Interviewer: The target is the H/ACA RNA-protein complex protein Gar1, from Methanosarcinaceae.

Target sequence: MKRLGTVTHLHGQSCFVVKYDVIDSNASLYGMLNSQVIDKSVRPIGKVVTVFGSEKQPYFLVRIYRELKTAQIKNLVKEKVYIK

Starting binder: MKKIKEVLPVLSKDPEKPSIAFIDQDGIEQALLSDGEAEWYSVLDSNSNEAYRARIWYDPEEKAWWIEDEDEQ

Designer: Every structure and binding outcome here is a computed prediction, not a measurement.

Interviewer: The first design changes binder leucine 32 to serine, at a strand position that only grazes target Phe52. Is it predicted to bind more strongly?

Designer: No, it is predicted to bind more weakly, so the start remains the running best. No reliable pose emerges, leaving no contacts to explain the loss.

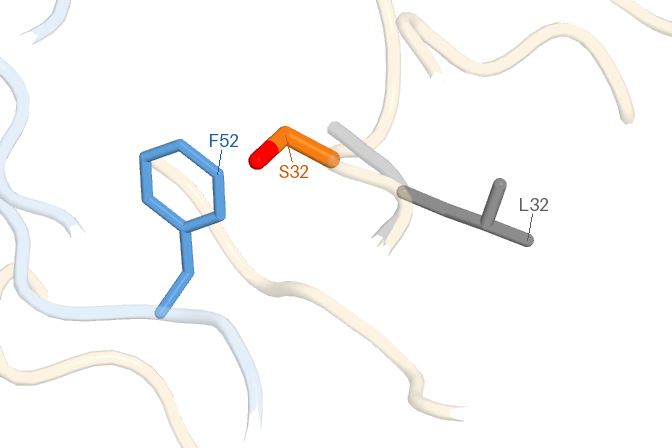
Leucine 32 to serine, overlaid on the earlier pose near target Phe52, with the old side chain gray, the new one orange and target residues blue. These views use one predicted model apiece and draw its polar contacts as dashes; the description keeps to bonds found in a majority of the models.

Interviewer: Is changing that same leucine 32 to alanine predicted to improve on the running best?

Designer: Yes, it is a predicted improvement and is carried forward. Ala32 still only grazes target Phe52, but binder Ala31 now packs against that ring, binder Leu33 reaches target Leu61, and binder Ser42 hydrogen-bonds to target His9. Binder Lys13 loses target Tyr30. A smaller side chain may let the strand settle against the target, provided it is nonpolar, unlike serine.

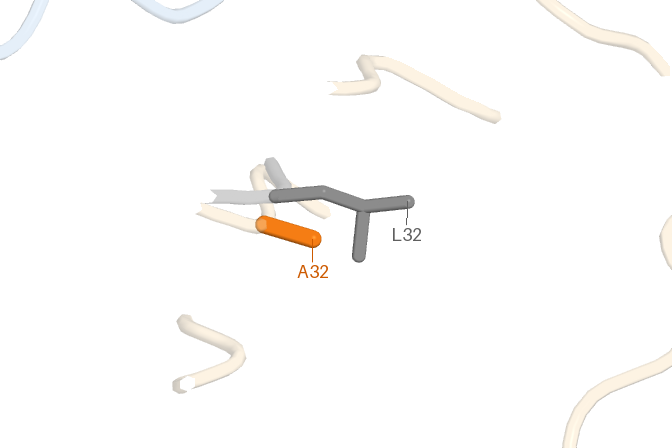
Leucine 32 to alanine, with no target residue close enough to draw.

Interviewer: Next door, binder Leu33 rests against target His11, Phe52 and Leu61. Which direction does binding move with leucine 33 to isoleucine?

Designer: Predicted binding stays about flat, and leucine stays. Ile33 keeps only target Phe52, while binder Leu44 picks up target Val17, which may offset the lost packing.

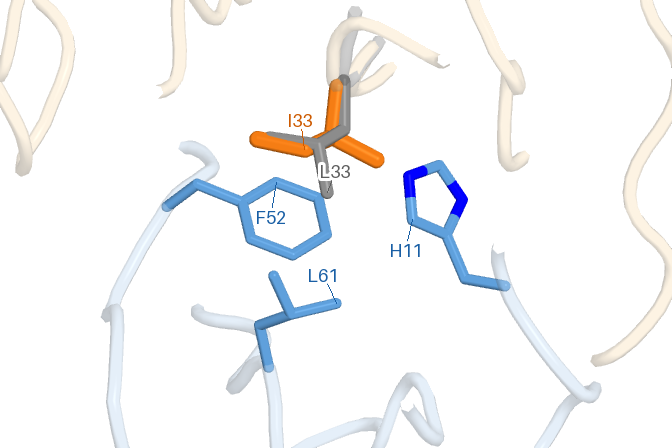
Leucine 33 to isoleucine, with target His11, Phe52 and Leu61.

Interviewer: On the same strand, binder Ala31 sits against target Phe52 and Tyr59. Is alanine 31 to leucine a neutral substitution?

Designer: No, it is predicted to be highly detrimental and is dropped. The pose is uncertain, but I suspect the space beside those aromatic rings suits a methyl group and cannot take leucine.

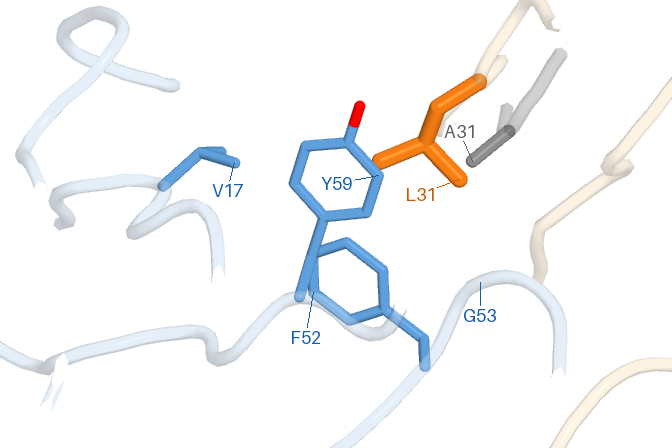
Alanine 31 to leucine, with target Val17, Phe52, Gly53 and Tyr59.

Interviewer: Binder Lys17, in a loop, lies against target Thr50 and Leu61. Does lysine 17 to tyrosine reduce affinity?

Designer: No, it raises predicted affinity, and this design becomes the running best. Tyr17 keeps both contacts, adds target Val49 and hydrogen-bonds to target Arg63. Binder Ser12 gains target Val51, while binder Leu11 loses target Phe52. The ring probably covers this largely nonpolar patch better, and it offers the arginine a hydroxyl in place of another positive charge.

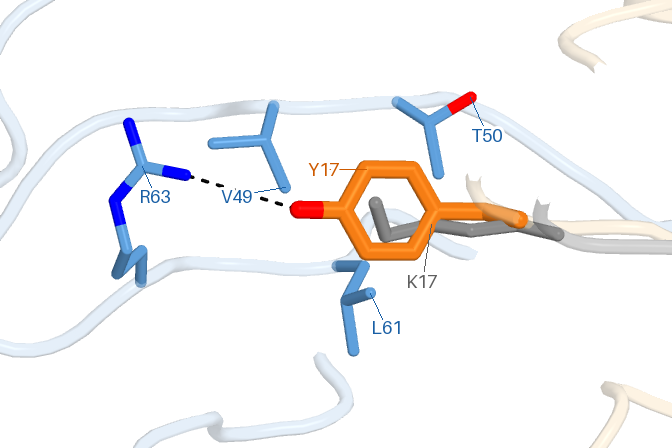
Lysine 17 to tyrosine, with target Val49, Thr50, Leu61 and Arg63.

Interviewer: Binder Asp35, also in a loop, just brushes target His11. True or false: aspartate 35 to glutamate would outperform the running best.

Designer: False, the two are predicted to roughly tie, so aspartate remains. Glu35 also just brushes that histidine, suggesting that a longer reach with the same charge adds little.

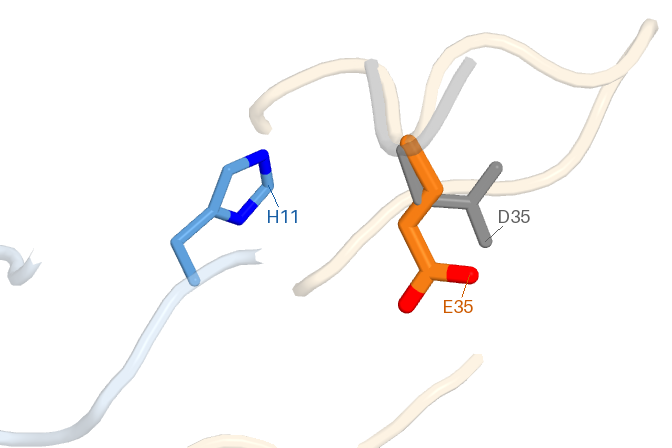
Aspartate 35 to glutamate, with target His11.

Interviewer: Binder loop residue Leu11 nestles against target Val51, Gly53, Ser54, Glu55 and Pro58, and its backbone hydrogen-bonds to target Tyr30. Is leucine 11 to phenylalanine predicted to strengthen binding?

Designer: No, modelled binding is weaker, and leucine is kept. Phe11 retains the Tyr30 bond and makes a backbone hydrogen bond with target Gly53. It packs against target Leu29, Tyr30, Val51, Phe52 and Glu55, but no longer Gly53, Ser54 or Pro58. Binder Ser46 also loses target Gln57. The flat ring seems to fit the target's loop less well than leucine does.

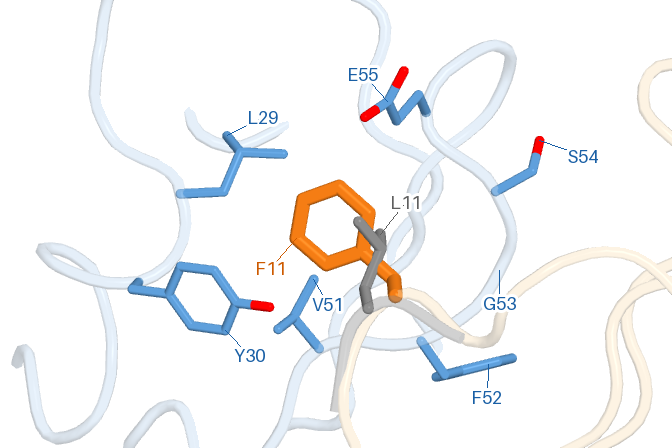
Leucine 11 to phenylalanine, with target Leu29, Tyr30 and Val51 through Glu55.

Interviewer: Back at binder Ala31, beside target Phe52 and Tyr59, is alanine 31 to glutamine predicted to be an improvement?

Designer: No, the prediction is a large step backward, so alanine stays. Gln31 touches target Gly53 and Tyr59 but loses Phe52. Binder Leu11 also loses target Val51, and binder Ser46 loses target Gln57, as though the longer side chain disturbs the surrounding fit.

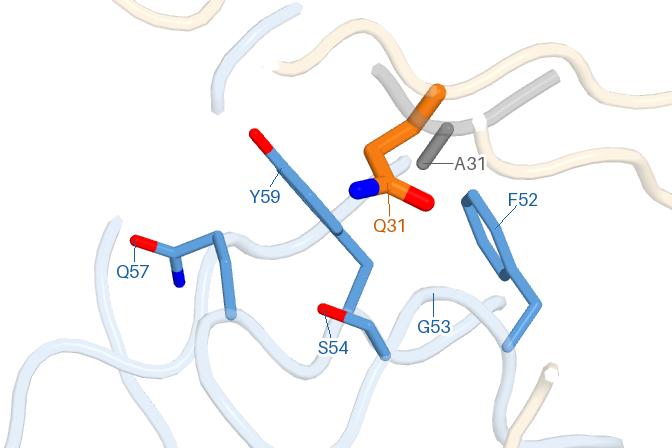
Alanine 31 to glutamine, with target Phe52, Gly53, Ser54, Gln57 and Tyr59.

Interviewer: Binder Asp45, at the end of a strand, makes only glancing contact with target Tyr59. Which way does binding move with aspartate 45 to proline?

Designer: Upward in the prediction, so proline joins Ala32 and Tyr17 in the running best. Its contact with target Tyr59 is still marginal, and binder Ser19, Ser42 and Ser46 lose their respective contacts with target Phe52, His9 and Gln57. The contacts don't explain the gain. Proline may stiffen the backbone beside binder Leu44, or removing the charge may help.

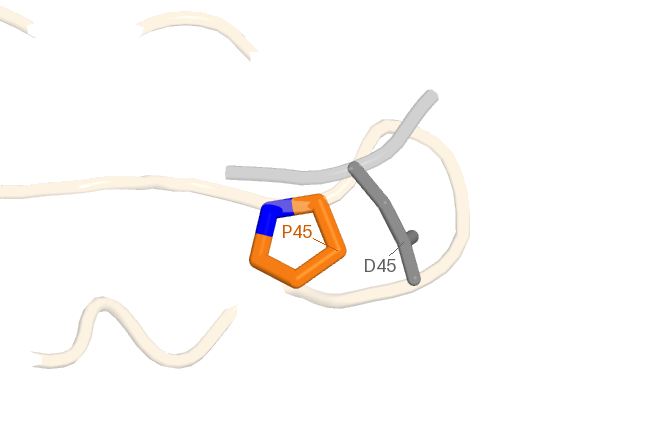
Aspartate 45 to proline, with no target residue near enough to show.

Interviewer: Is leucine 33 to proline neutral, at the binder strand position that meets target His11, Phe52 and Leu61?

Designer: No, it is expected to be very damaging and is not kept. There is no dependable pose to inspect. Proline lacks a backbone amide hydrogen, so it may disrupt this strand's pairing as well as remove leucine's packing.

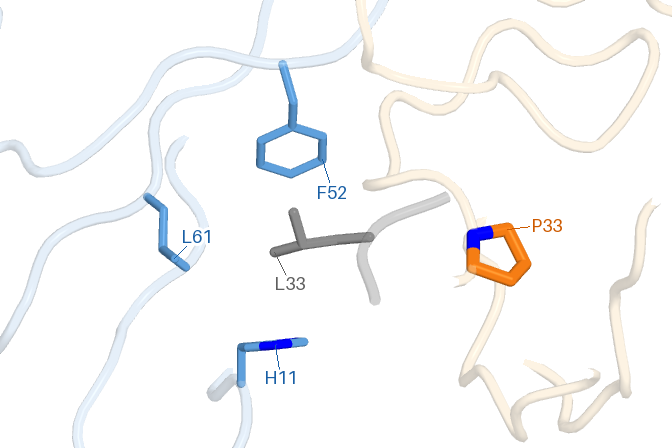
Leucine 33 to proline, overlaid on the earlier pose with target His11, Phe52 and Leu61.

Interviewer: Binder Glu16, in a loop, lightly touches target Arg63. Does glutamate 16 to aspartate reduce affinity?

Designer: No, predicted affinity is about unchanged, and glutamate stays. The shorter Asp16 has no consistent target contact, so the brush with arginine probably contributes little despite the opposite charges.

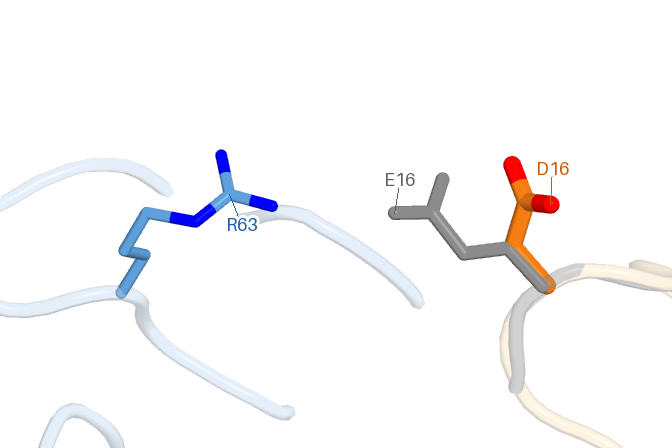
Glutamate 16 to aspartate, with target Arg63.

Interviewer: Binder Tyr58 lies on a strand and has no lasting contact with the target. True or false: tyrosine 58 to tryptophan would beat the running best.

Designer: False, the prediction is about a tie, so tyrosine remains. Trp58 doesn't engage the target either, which likely leaves its larger ring nothing to add.

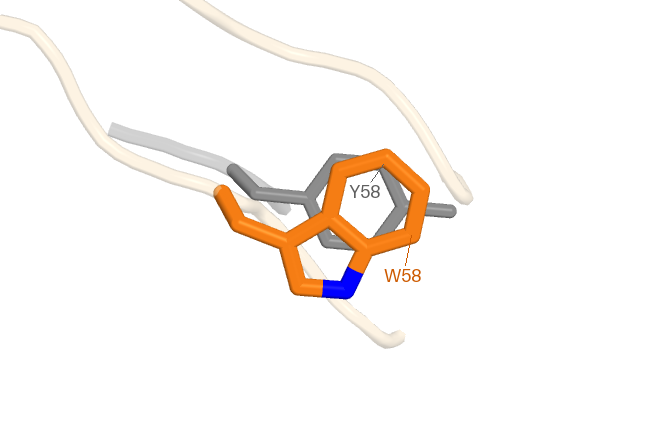
Tyrosine 58 to tryptophan, with no target residue within drawing range.

Interviewer: Binder strand residue Glu29 hydrogen-bonds to target Ser54. Is the design with glutamate 29 to tyrosine predicted to bind more strongly?

Designer: No, predicted binding is comparable, and the running best stands. Tyr29 hydrogen-bonds to the backbone of target Ser54 and Gln57 and packs against both, plus Lys56. Binder Leu8 gains target Ser54, but binder Asp14 loses its hydrogen bond to target Thr50. The gains and the loss may cancel.

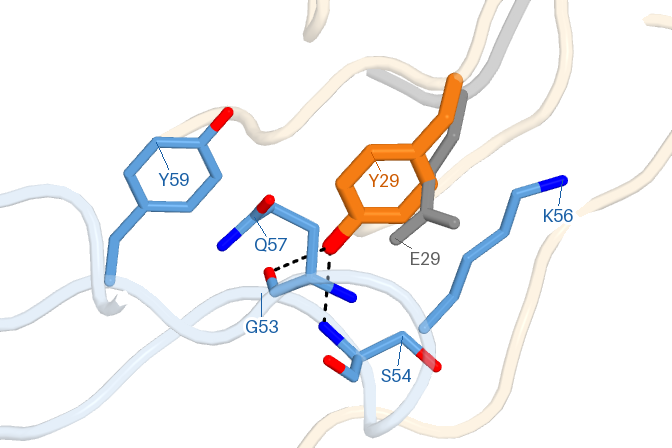
Glutamate 29 to tyrosine, with target Gly53, Ser54, Lys56, Gln57 and Tyr59.

Interviewer: Is alanine 31 to histidine, at the binder site facing target Phe52 and Tyr59, a predicted improvement?

Designer: No, it is a predicted step backward and is set aside. His31 meets target Gly53, Gln57 and Tyr59 but loses Phe52. Binder Leu11 loses target Val51, and binder Ala21 loses target Gly53. Crowding is again plausible, although histidine costs less than leucine or glutamine.

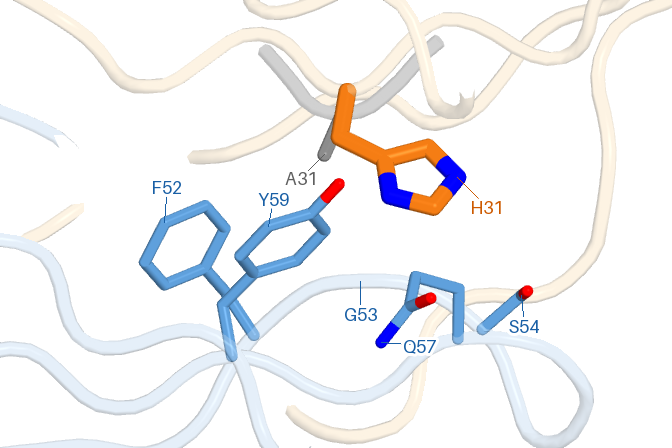
Alanine 31 to histidine, with target Phe52, Gly53, Ser54, Gln57 and Tyr59.

Interviewer: From its loop, binder Tyr17 covers target Val49, Thr50 and Leu61 and hydrogen-bonds to Arg63. Where does binding go with tyrosine 17 to tryptophan?

Designer: Computed binding stays about level, so tyrosine is retained. On the target, Trp17 keeps Thr50 and Leu61 and trades Val49 and the Arg63 bond for His11 and Cys15. Aromatic coverage may matter more than that particular hydrogen bond.

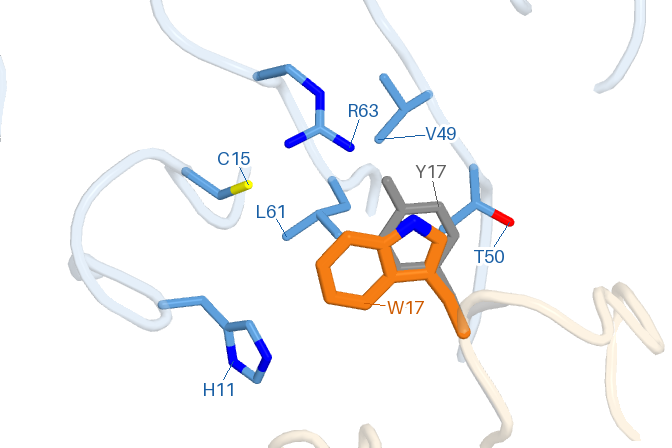
Tyrosine 17 to tryptophan, with target His11, Cys15, Val49, Thr50, Leu61 and Arg63.

Interviewer: Binder strand residue Gln30 makes no persistent target contact. Is glutamine 30 to glutamate neutral for binding?

Designer: No, it is predicted to be strongly detrimental, and glutamine stays. Glu30 has no stable target contact either, yet the binder takes a different pose. The added negative charge may disfavor the earlier arrangement, but the contacts don't show how.

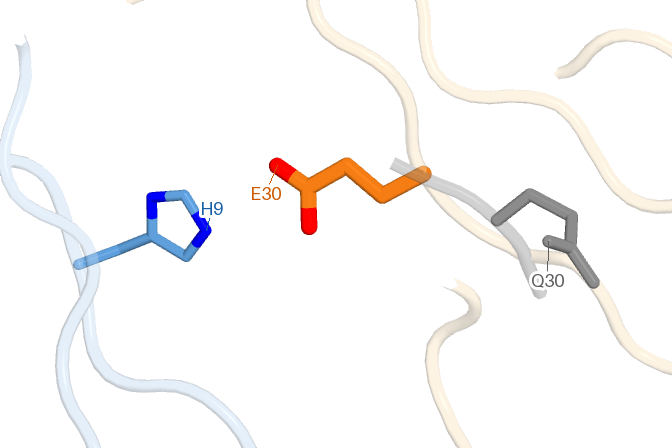
Glutamine 30 to glutamate, with the old binder overlaid on the new pose and target His9 drawn.

Interviewer: Which design is best overall?

Designer: The one combining leucine 32 to alanine, lysine 17 to tyrosine and aspartate 45 to proline. It is predicted to bind far better than the start, with a confidently modelled interface.

Final binder: MKKIKEVLPVLSKDPEYPSIAFIDQDGIEQAALSDGEAEWYSVLPSNSNEAYRARIWYDPEEKAWWIEDEDEQ

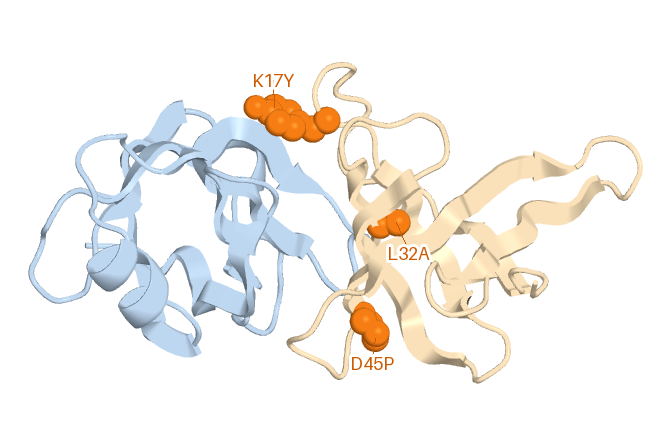
The final complex, with the target pale blue, the binder pale orange and side chains that differ from the start as orange spheres.

Interviewer: What does this target want from a binder?

Designer: The predictions favor closely fitted, mostly nonpolar packing on the target's strands and adjoining loop. In the binder's loops, that means leucine at 11 against target Val51 and the loop after it, and tyrosine or tryptophan at 17 over target Thr50 and Leu61. On the binder's strands, they favor alanine at 31 against target Phe52 and Tyr59, alanine at 32, and leucine or isoleucine at 33 against Phe52. Proline is favored at 45, beside binder Leu44, which covers target Thr8, His9 and Tyr59 but is never varied.

In the binder, they argue against larger side chains at 31, phenylalanine at 11, glutamate at 30, serine at 32 and proline at 33. The substitutions at 16, 29, 35 and 58 make little predicted difference, even where they add contacts.